Mutating a minibinder against a Salinisphaera DUF4412 protein

The target was a DUF4412 domain-containing protein from an unclassified Salinisphaera: MSGFARCWPALFLVLLGIGSAAADIRVQVRETVNDGEPSHAVHWFGDQRSMRDDGNRYIITRLDLGKIFIVNRLAQQYRVIPLPDRPAEEPPAVSVERTDDVREIEGWPARRYRIGGAAAGDMTIDVWISDEVPVDIAGFRRLMVNLGQRPGSEWMQAYRQIPGFPVLQEVTLTRPELRLHSKSRVMSIEQAEPAADTYDPPEDYEQVP

The starting binder had 72 residues: MKKKSSTFSDQMVDLAVEVVREKISSSSSGSDSEEEAEEILEIFKEFYYPSTPFFPRDTEEFVEDVKEELKK

Predicted complex (target, then binder):
């Protein structure tokens, strides 16, 4: 028996410092609307920035710059949309109901939370939240809450009250002759280092109005 | 057969166009049909936004895509 267990703390400290500072989250989702064919997208979440790539377009949210880039691969063009830097003066109310509905989704134990209030309008927004995802979600939560301070996105403030990551999101809107139901299901989630240009529009694309 | 996967946004545009066209074809008045089309577009715009979770800001491009398809 040896006391060499102490050698591991020094290596452990180096790994913790590097890993905690560097890693972003990569998420693969499978999405449907009504009875449509499933489609796929990739999301990246970093500190005050995110990216969604569905194969044809990708959308880059740069909260740190106050901008959204909408990039069209087929046209090799992108558009820049400013984010308002001020919250709505009288934001609509957001409510969060922690339900008793629990199930396993793609191997993740998850609980359904229902987001409502005036911020949800006439929609039902259900998020299935897992606290067992193997990633640090603090950056994701900050991003969602900060985006939720902007007009039109207030439902995202619900993430202040939600303890985990949404492994399934469902939105339902029902009218007498129209029913809309969307699902976005997490198929994989990992912490990873993004390519250097993940949160930037391609330099060789044309910016359009 | 060659198959190109439709994105979620493409399917939402197609669905919105289908619903608007159905409403217009069943309307008894031109002014009623235009107002009903705008109401349907507002419903889809409102639904589209949270249905692409984690992103707050692409609904205007969605509406433009629907309007372009309606011209065809």

The site lay largely on the target's strands, with hydrophobic side chains at V33, V171, L173, L178 and L180, another group around F45, F140 and M144, and arginines at 52, 57 and 79. The binder met it with three helices and the loop between helices 2 and 3. All structures and effects here came from computational prediction, and none was confirmed by experiment.

Each mutant was compared with the parent sequence, meaning the best design up to that point. Mutated residues always belong to the binder, and the partners they touch belong to the target.

The first mutant was K3->R + F8->L + E46->R. K3 had no stable partner, F8 in helix 1 lay against E31, T32, V33 and S182, and E46 in helix 2 touched M123. The set was predicted to be harmless. L8 lost S182 but kept the rest, including a backbone hydrogen bond to S39, so a smaller hydrophobe seemed sufficient. R46 paired with D122 but approached the like-charged R175.

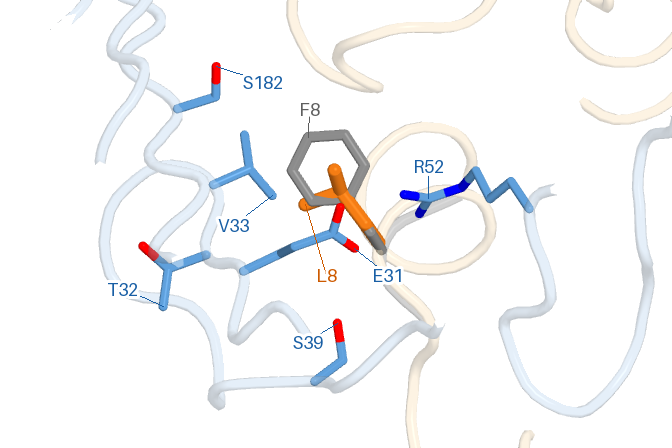
F8->L, with the old side chain in gray, the new one in orange, and target residues including E31, V33 and S182 in blue. In every panel, a dashed line is a polar contact in that particular model; some don't hold up in repeat predictions, and the text doesn't count them.

I43->F + F44->H + F47->Y changed helix 2, where I43 touched L173, F44 touched L178 and L180, and F47 sat among V33, V171, L173 and L180 to S182. Predicted affinity decreased sharply. The binder shifted, F43 lost contact, and H44 and Y47 hydrogen bonded to E177 and D122. The added polar groups probably suited this greasy surface poorly.

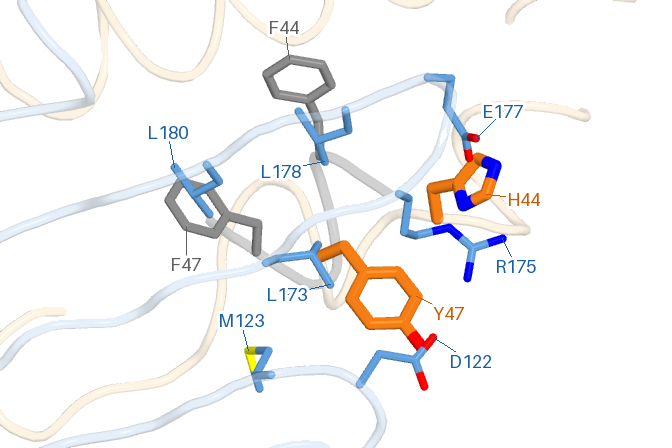
F47->Y and F44->H near target D122, L173, E177 and L180.

S9->R replaced a helix 1 serine that only grazed D54. It was predicted to be tolerated. R9 lay against the target's R57, where extra packing may have offset charge repulsion.

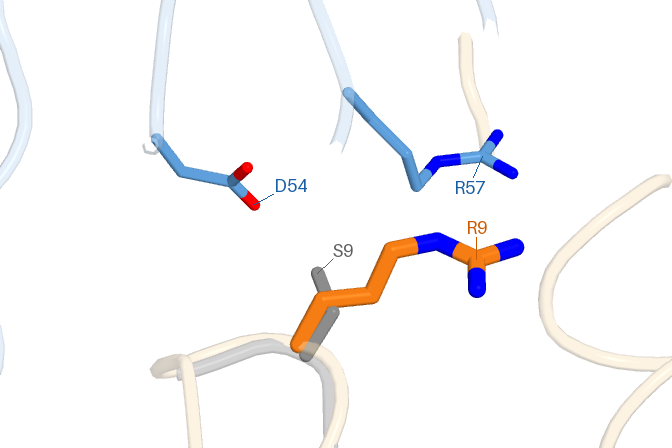
S9->R beside target D54 and R57.

Y49->M removed a helix 2 tyrosine that rested on G152 and S153 and hydrogen bonded to the latter. Predicted affinity held steady. Methionine kept only G152, suggesting that the hydrogen bond was dispensable.

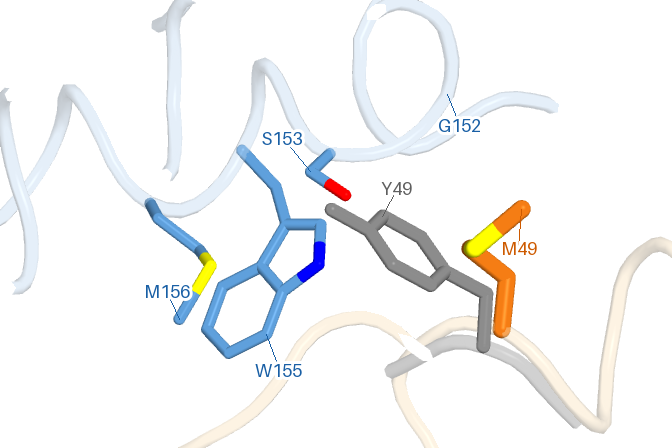
Y49->M near target G152, S153 and W155.

F8->V + F44->L + F54->W altered three phenylalanines: F8 on the E31 to V33 stretch, F44 on L178 and L180, and the loop's F54 among H43, F45, F140, M144 and P166. This was predicted to be very damaging. W54 reached V27, V29 and V186 in a displaced pose, V8 lost S182, and L44 lost its partners. The bulky tryptophan may have pulled helix 2 out of place, though the three effects could not be separated.

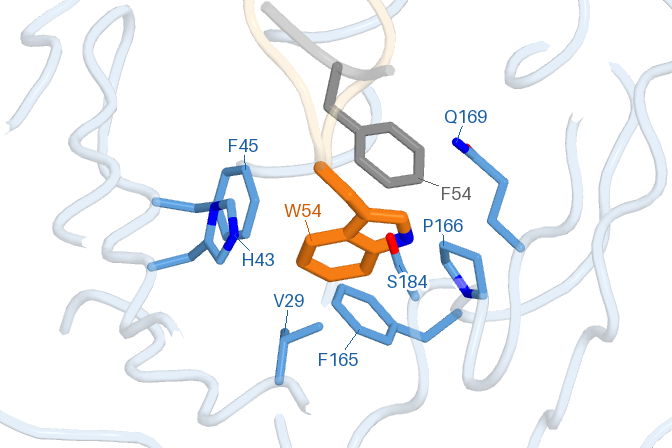
F54->W among target V29, H43, F45 and P166, with the old binder overlaid on the new pose.

In helix 3, E61->L removed a salt bridge to the target's R57. The swap was predicted to be harmless. Leucine settled on I70 and the binder's E64 paired with R79, which may have compensated.

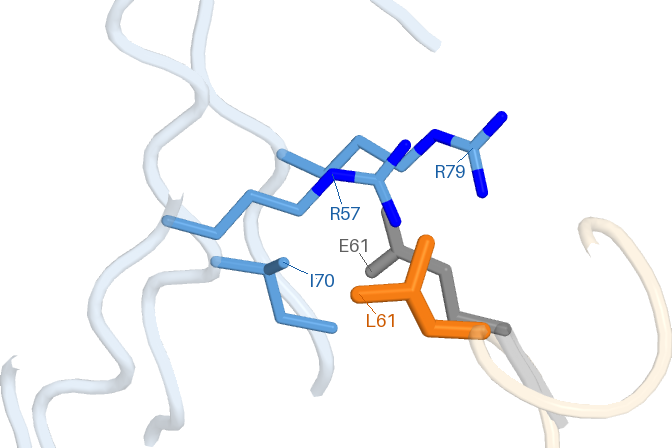
E61->L with target R57, I70 and R79.

S6->R + F47->R + D65->N involved a loop serine brushing S39, the phenylalanine on the V171, L173 and L180 patch, and a helix 3 aspartate paired with the target's R57. It was predicted to weaken binding greatly. The binder moved, and all three new residues made only glancing contacts. A charge at the hydrophobic position 47 was the likeliest cause, although a salt bridge was also lost.

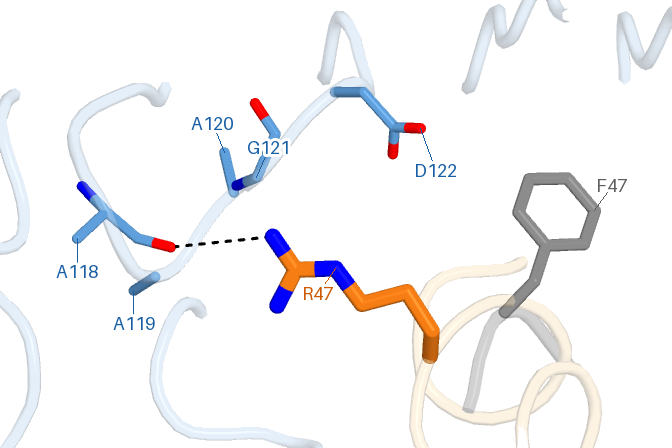
F47->R near target A118 through D122, with the old binder superimposed on the new pose.

F55->Y added a hydroxyl to a loop ring lying against H43, S50, M51, R52, I59 and T61. Predicted affinity was essentially unchanged. Y55 merely brushed L147, and the contacts did not explain why losing so much packing cost so little.

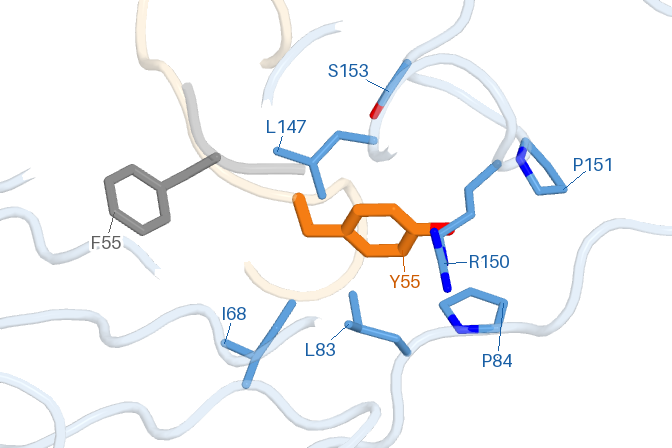
F55->Y near target I68, L147 and R150, with the old binder overlaid on the new pose.

Next came F54->Y + R57->K + E61->D. F54 occupied the F45 and F140 pocket, the binder's R57 had no stable partner, and E61 paired with the target's R57. The combination was predicted to be tolerated. Y54 only grazed M156, K57 stayed free, and D61 paired with R79. Again the loop seemed more forgiving than its contacts implied.

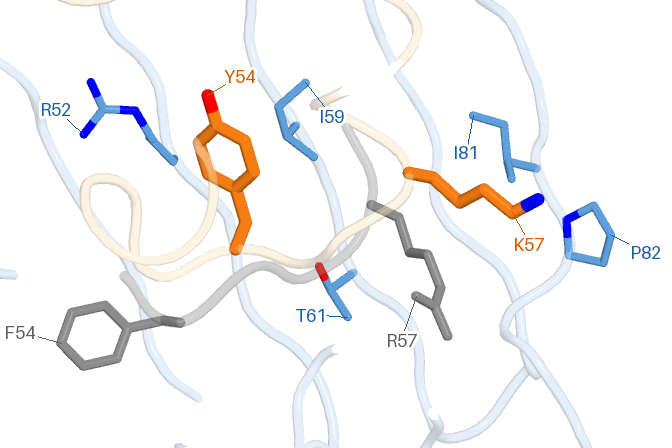
F54->Y and R57->K near target R52, I59 and I81, with the old binder superimposed on the new pose.

F44->Y modified the ring resting on L178 and L180. By itself, it was predicted to diminish binding severely. Y44 lost contact, the pose shifted, and the binder's I43 and F47 came off L173 and V171, respectively. Presumably there was no room or polar partner for a hydroxyl beside those leucines.

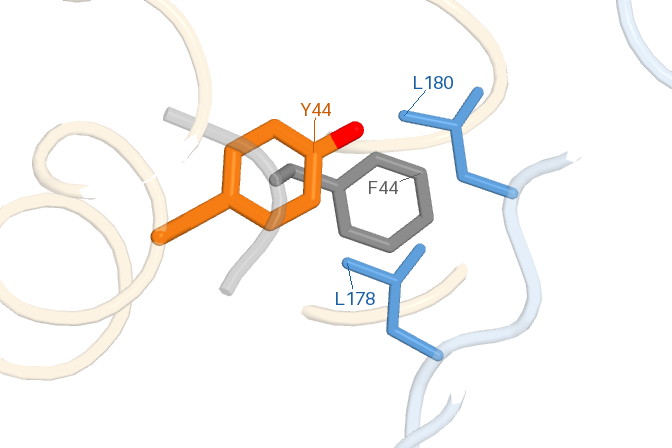
F44->Y next to target L178 and L180.

In S9->R + P50->A + K67->R, S9 had grazed D54, P50 in helix 2 had touched M123, I125, W155 and V171, and K67 had no stable partner. This was predicted to be helpful, and it became the parent sequence. R9 lay against the target's R57, and R67 stayed free. A50 kept M123, V171 and a backbone hydrogen bond to Q169, while the binder's E39, Y49 and T52 gained polar contacts with R175, R150 and Q169. Since S9->R alone had been neutral, removing proline may have let the helix end settle better, but no mutant isolated that change.

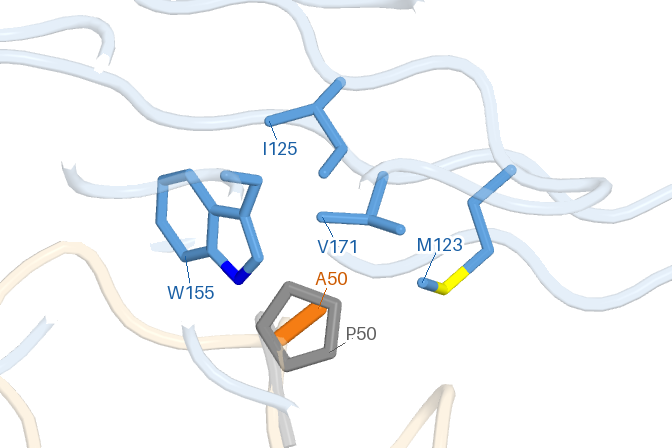
P50->A with target M123, I125, W155 and V171.

T52->V changed a loop residue whose backbone now hydrogen bonded to Q169. It was predicted to be harmless. The similarly shaped valine leaned on the target's R52 instead, so neither the hydroxyl nor that bond seemed essential.

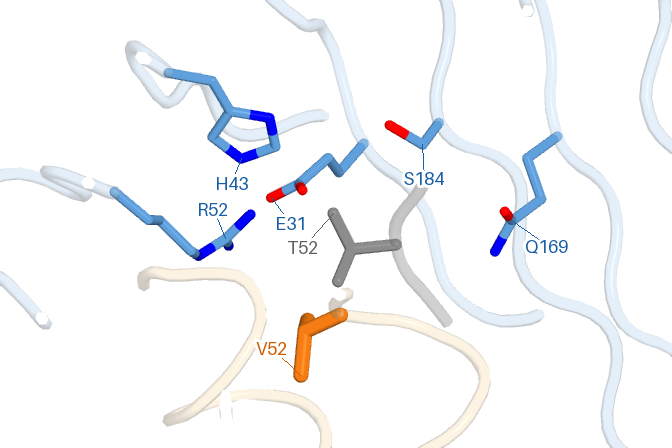
T52->V near target E31, R52 and Q169.

T52->P + P53->G + F54->Y reworked the loop, where T52 bonded to Q169, P53 touched P166, Q169 and S184, and F54 sat by F45 and F140. Predicted affinity stayed about level. P52 met E31 and S184, G53 made little contact, and Y54 remained in the pocket, hydrogen bonding to the backbone of P166. These gains plausibly balanced the losses.

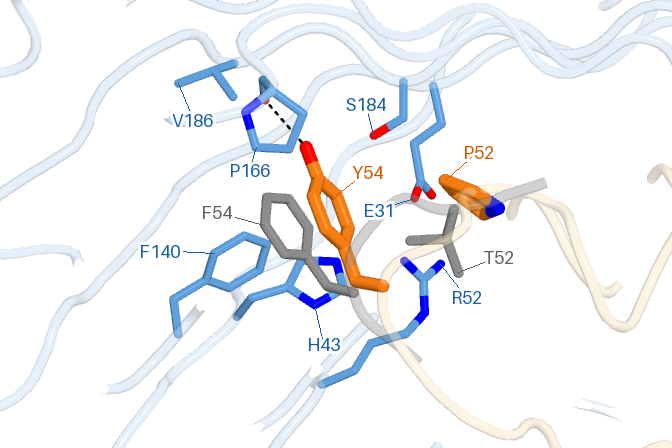
F54->Y and T52->P with target E31, F140, P166 and S184.

F44->L + P53->S + D58->E replaced the ring on L178 and L180, the proline by Q169, and a loop aspartate touching I70 and paired with the target's R57. It was predicted to be tolerated. L44 and S53 made only light contacts, and E58 lay against I59 and I70. Position 44 could apparently accept a smaller nonpolar residue, at least in this background.

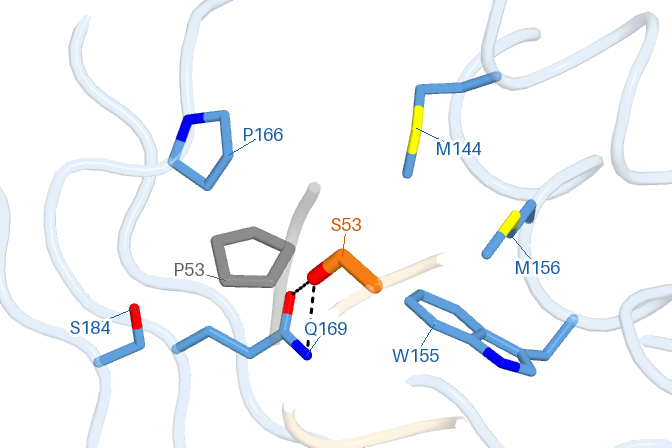
P53->S near target W155, P166 and Q169.

R9->D + I43->Q + F47->I changed the arginine beside the target's R57, the isoleucine on L173 and R175, and the ring spanning M123, V171 and L180 to S182. This was predicted to be highly harmful. D9 approached the like-charged D54, Q43 hydrogen bonded to R175, and I47 touched only L173. Lost hydrophobic coverage probably mattered, and repulsion may have contributed.

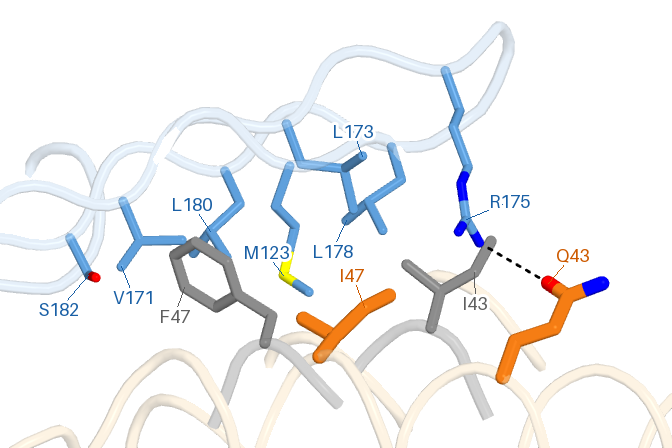
F47->I and I43->Q with target V171, L173, R175 and L180.

A50->D put a charge where alanine touched M123 and V171. Predicted affinity barely moved. D50 kept the backbone bond to Q169 and hydrogen bonded to W155, which perhaps made up for the lost nonpolar contacts.

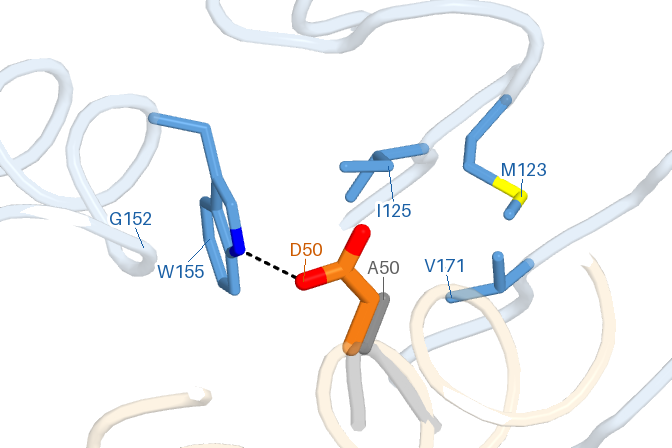
A50->D near target M123, W155 and V171.

D10->M replaced a helix 1 residue that scarcely reached N56. It was predicted to be harmless. Methionine made no more contact, as expected of a peripheral position.

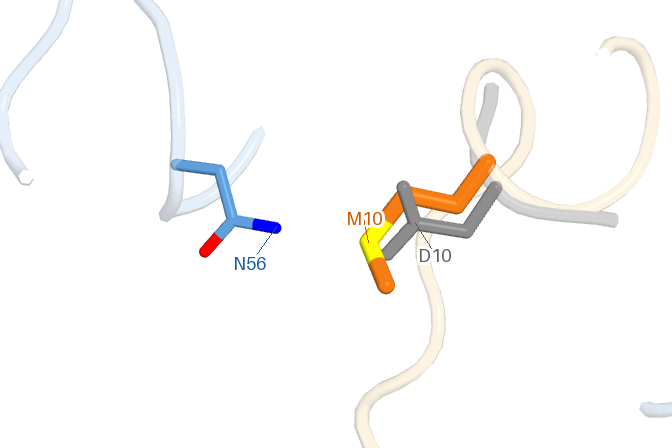
D10->M beside target N56.

R57->E reversed the charge of a binder loop residue that, in this parent sequence, paired with E31 but sat close to the like-charged R52. It was predicted to strengthen binding and was carried forward. E57 formed a salt bridge with the target's R57 and touched I59, while the binder's F47, F54 and F55 gained L173, Y159 and H43, respectively. An acid probably suited this arginine-rich area better.

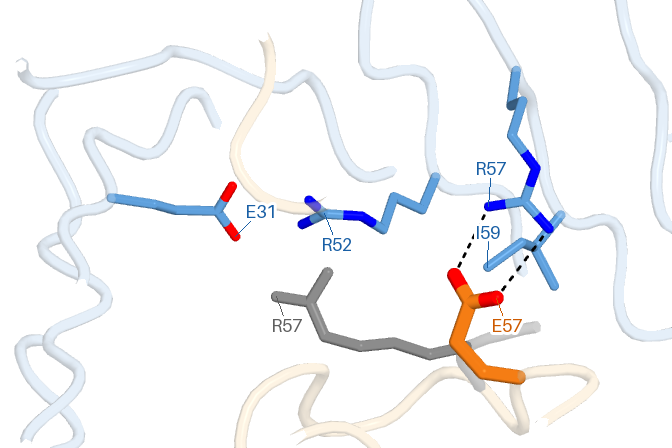
R57->E with target E31, R52, R57 and I59.

The best design overall carried S9->R + P50->A + R57->E + K67->R, with a confidently modelled interface and higher predicted affinity than the start: MKKKSSTFRDQMVDLAVEVVREKISSSSSGSDSEEEAEEILEIFKEFYYASTPFFPEDTEEFVEDVREELKK

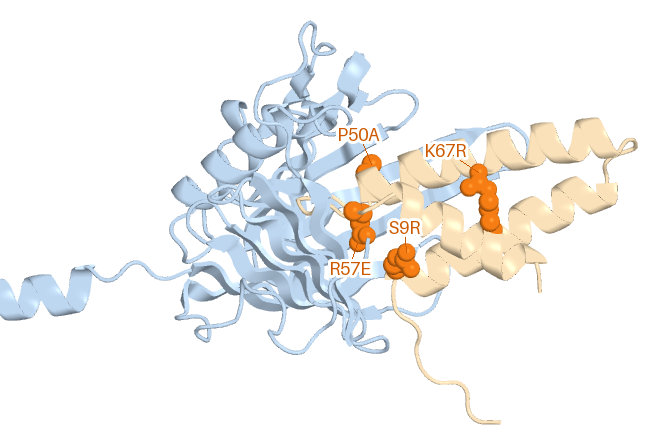
The final complex, with the target in pale blue, the binder in pale orange and the mutated side chains as orange spheres.

For this target, the predictions favored a hydrophobic helix 2 face: I43 on L173, a nonpolar residue at 44 on L180, and phenylalanine at 47 across V171 to S182. Every large predicted loss involved binder position 44 or 47. Tyrosine at 44 was damaging alone, while the case against replacing F47 rested on combined mutations. Helix 1 added packing through position 8, where phenylalanine or leucine served, and through M12, L15 and V19.

In the loop, the predictions accepted phenylalanine or tyrosine at binder positions 54 and 55, whereas tryptophan at 54 remained suspect. They favored glutamate at 57, facing the target's arginines, and more tentatively a non-proline residue at 50. Above all, they argued against adding polar groups or charges where helix 2 covered the target's leucines.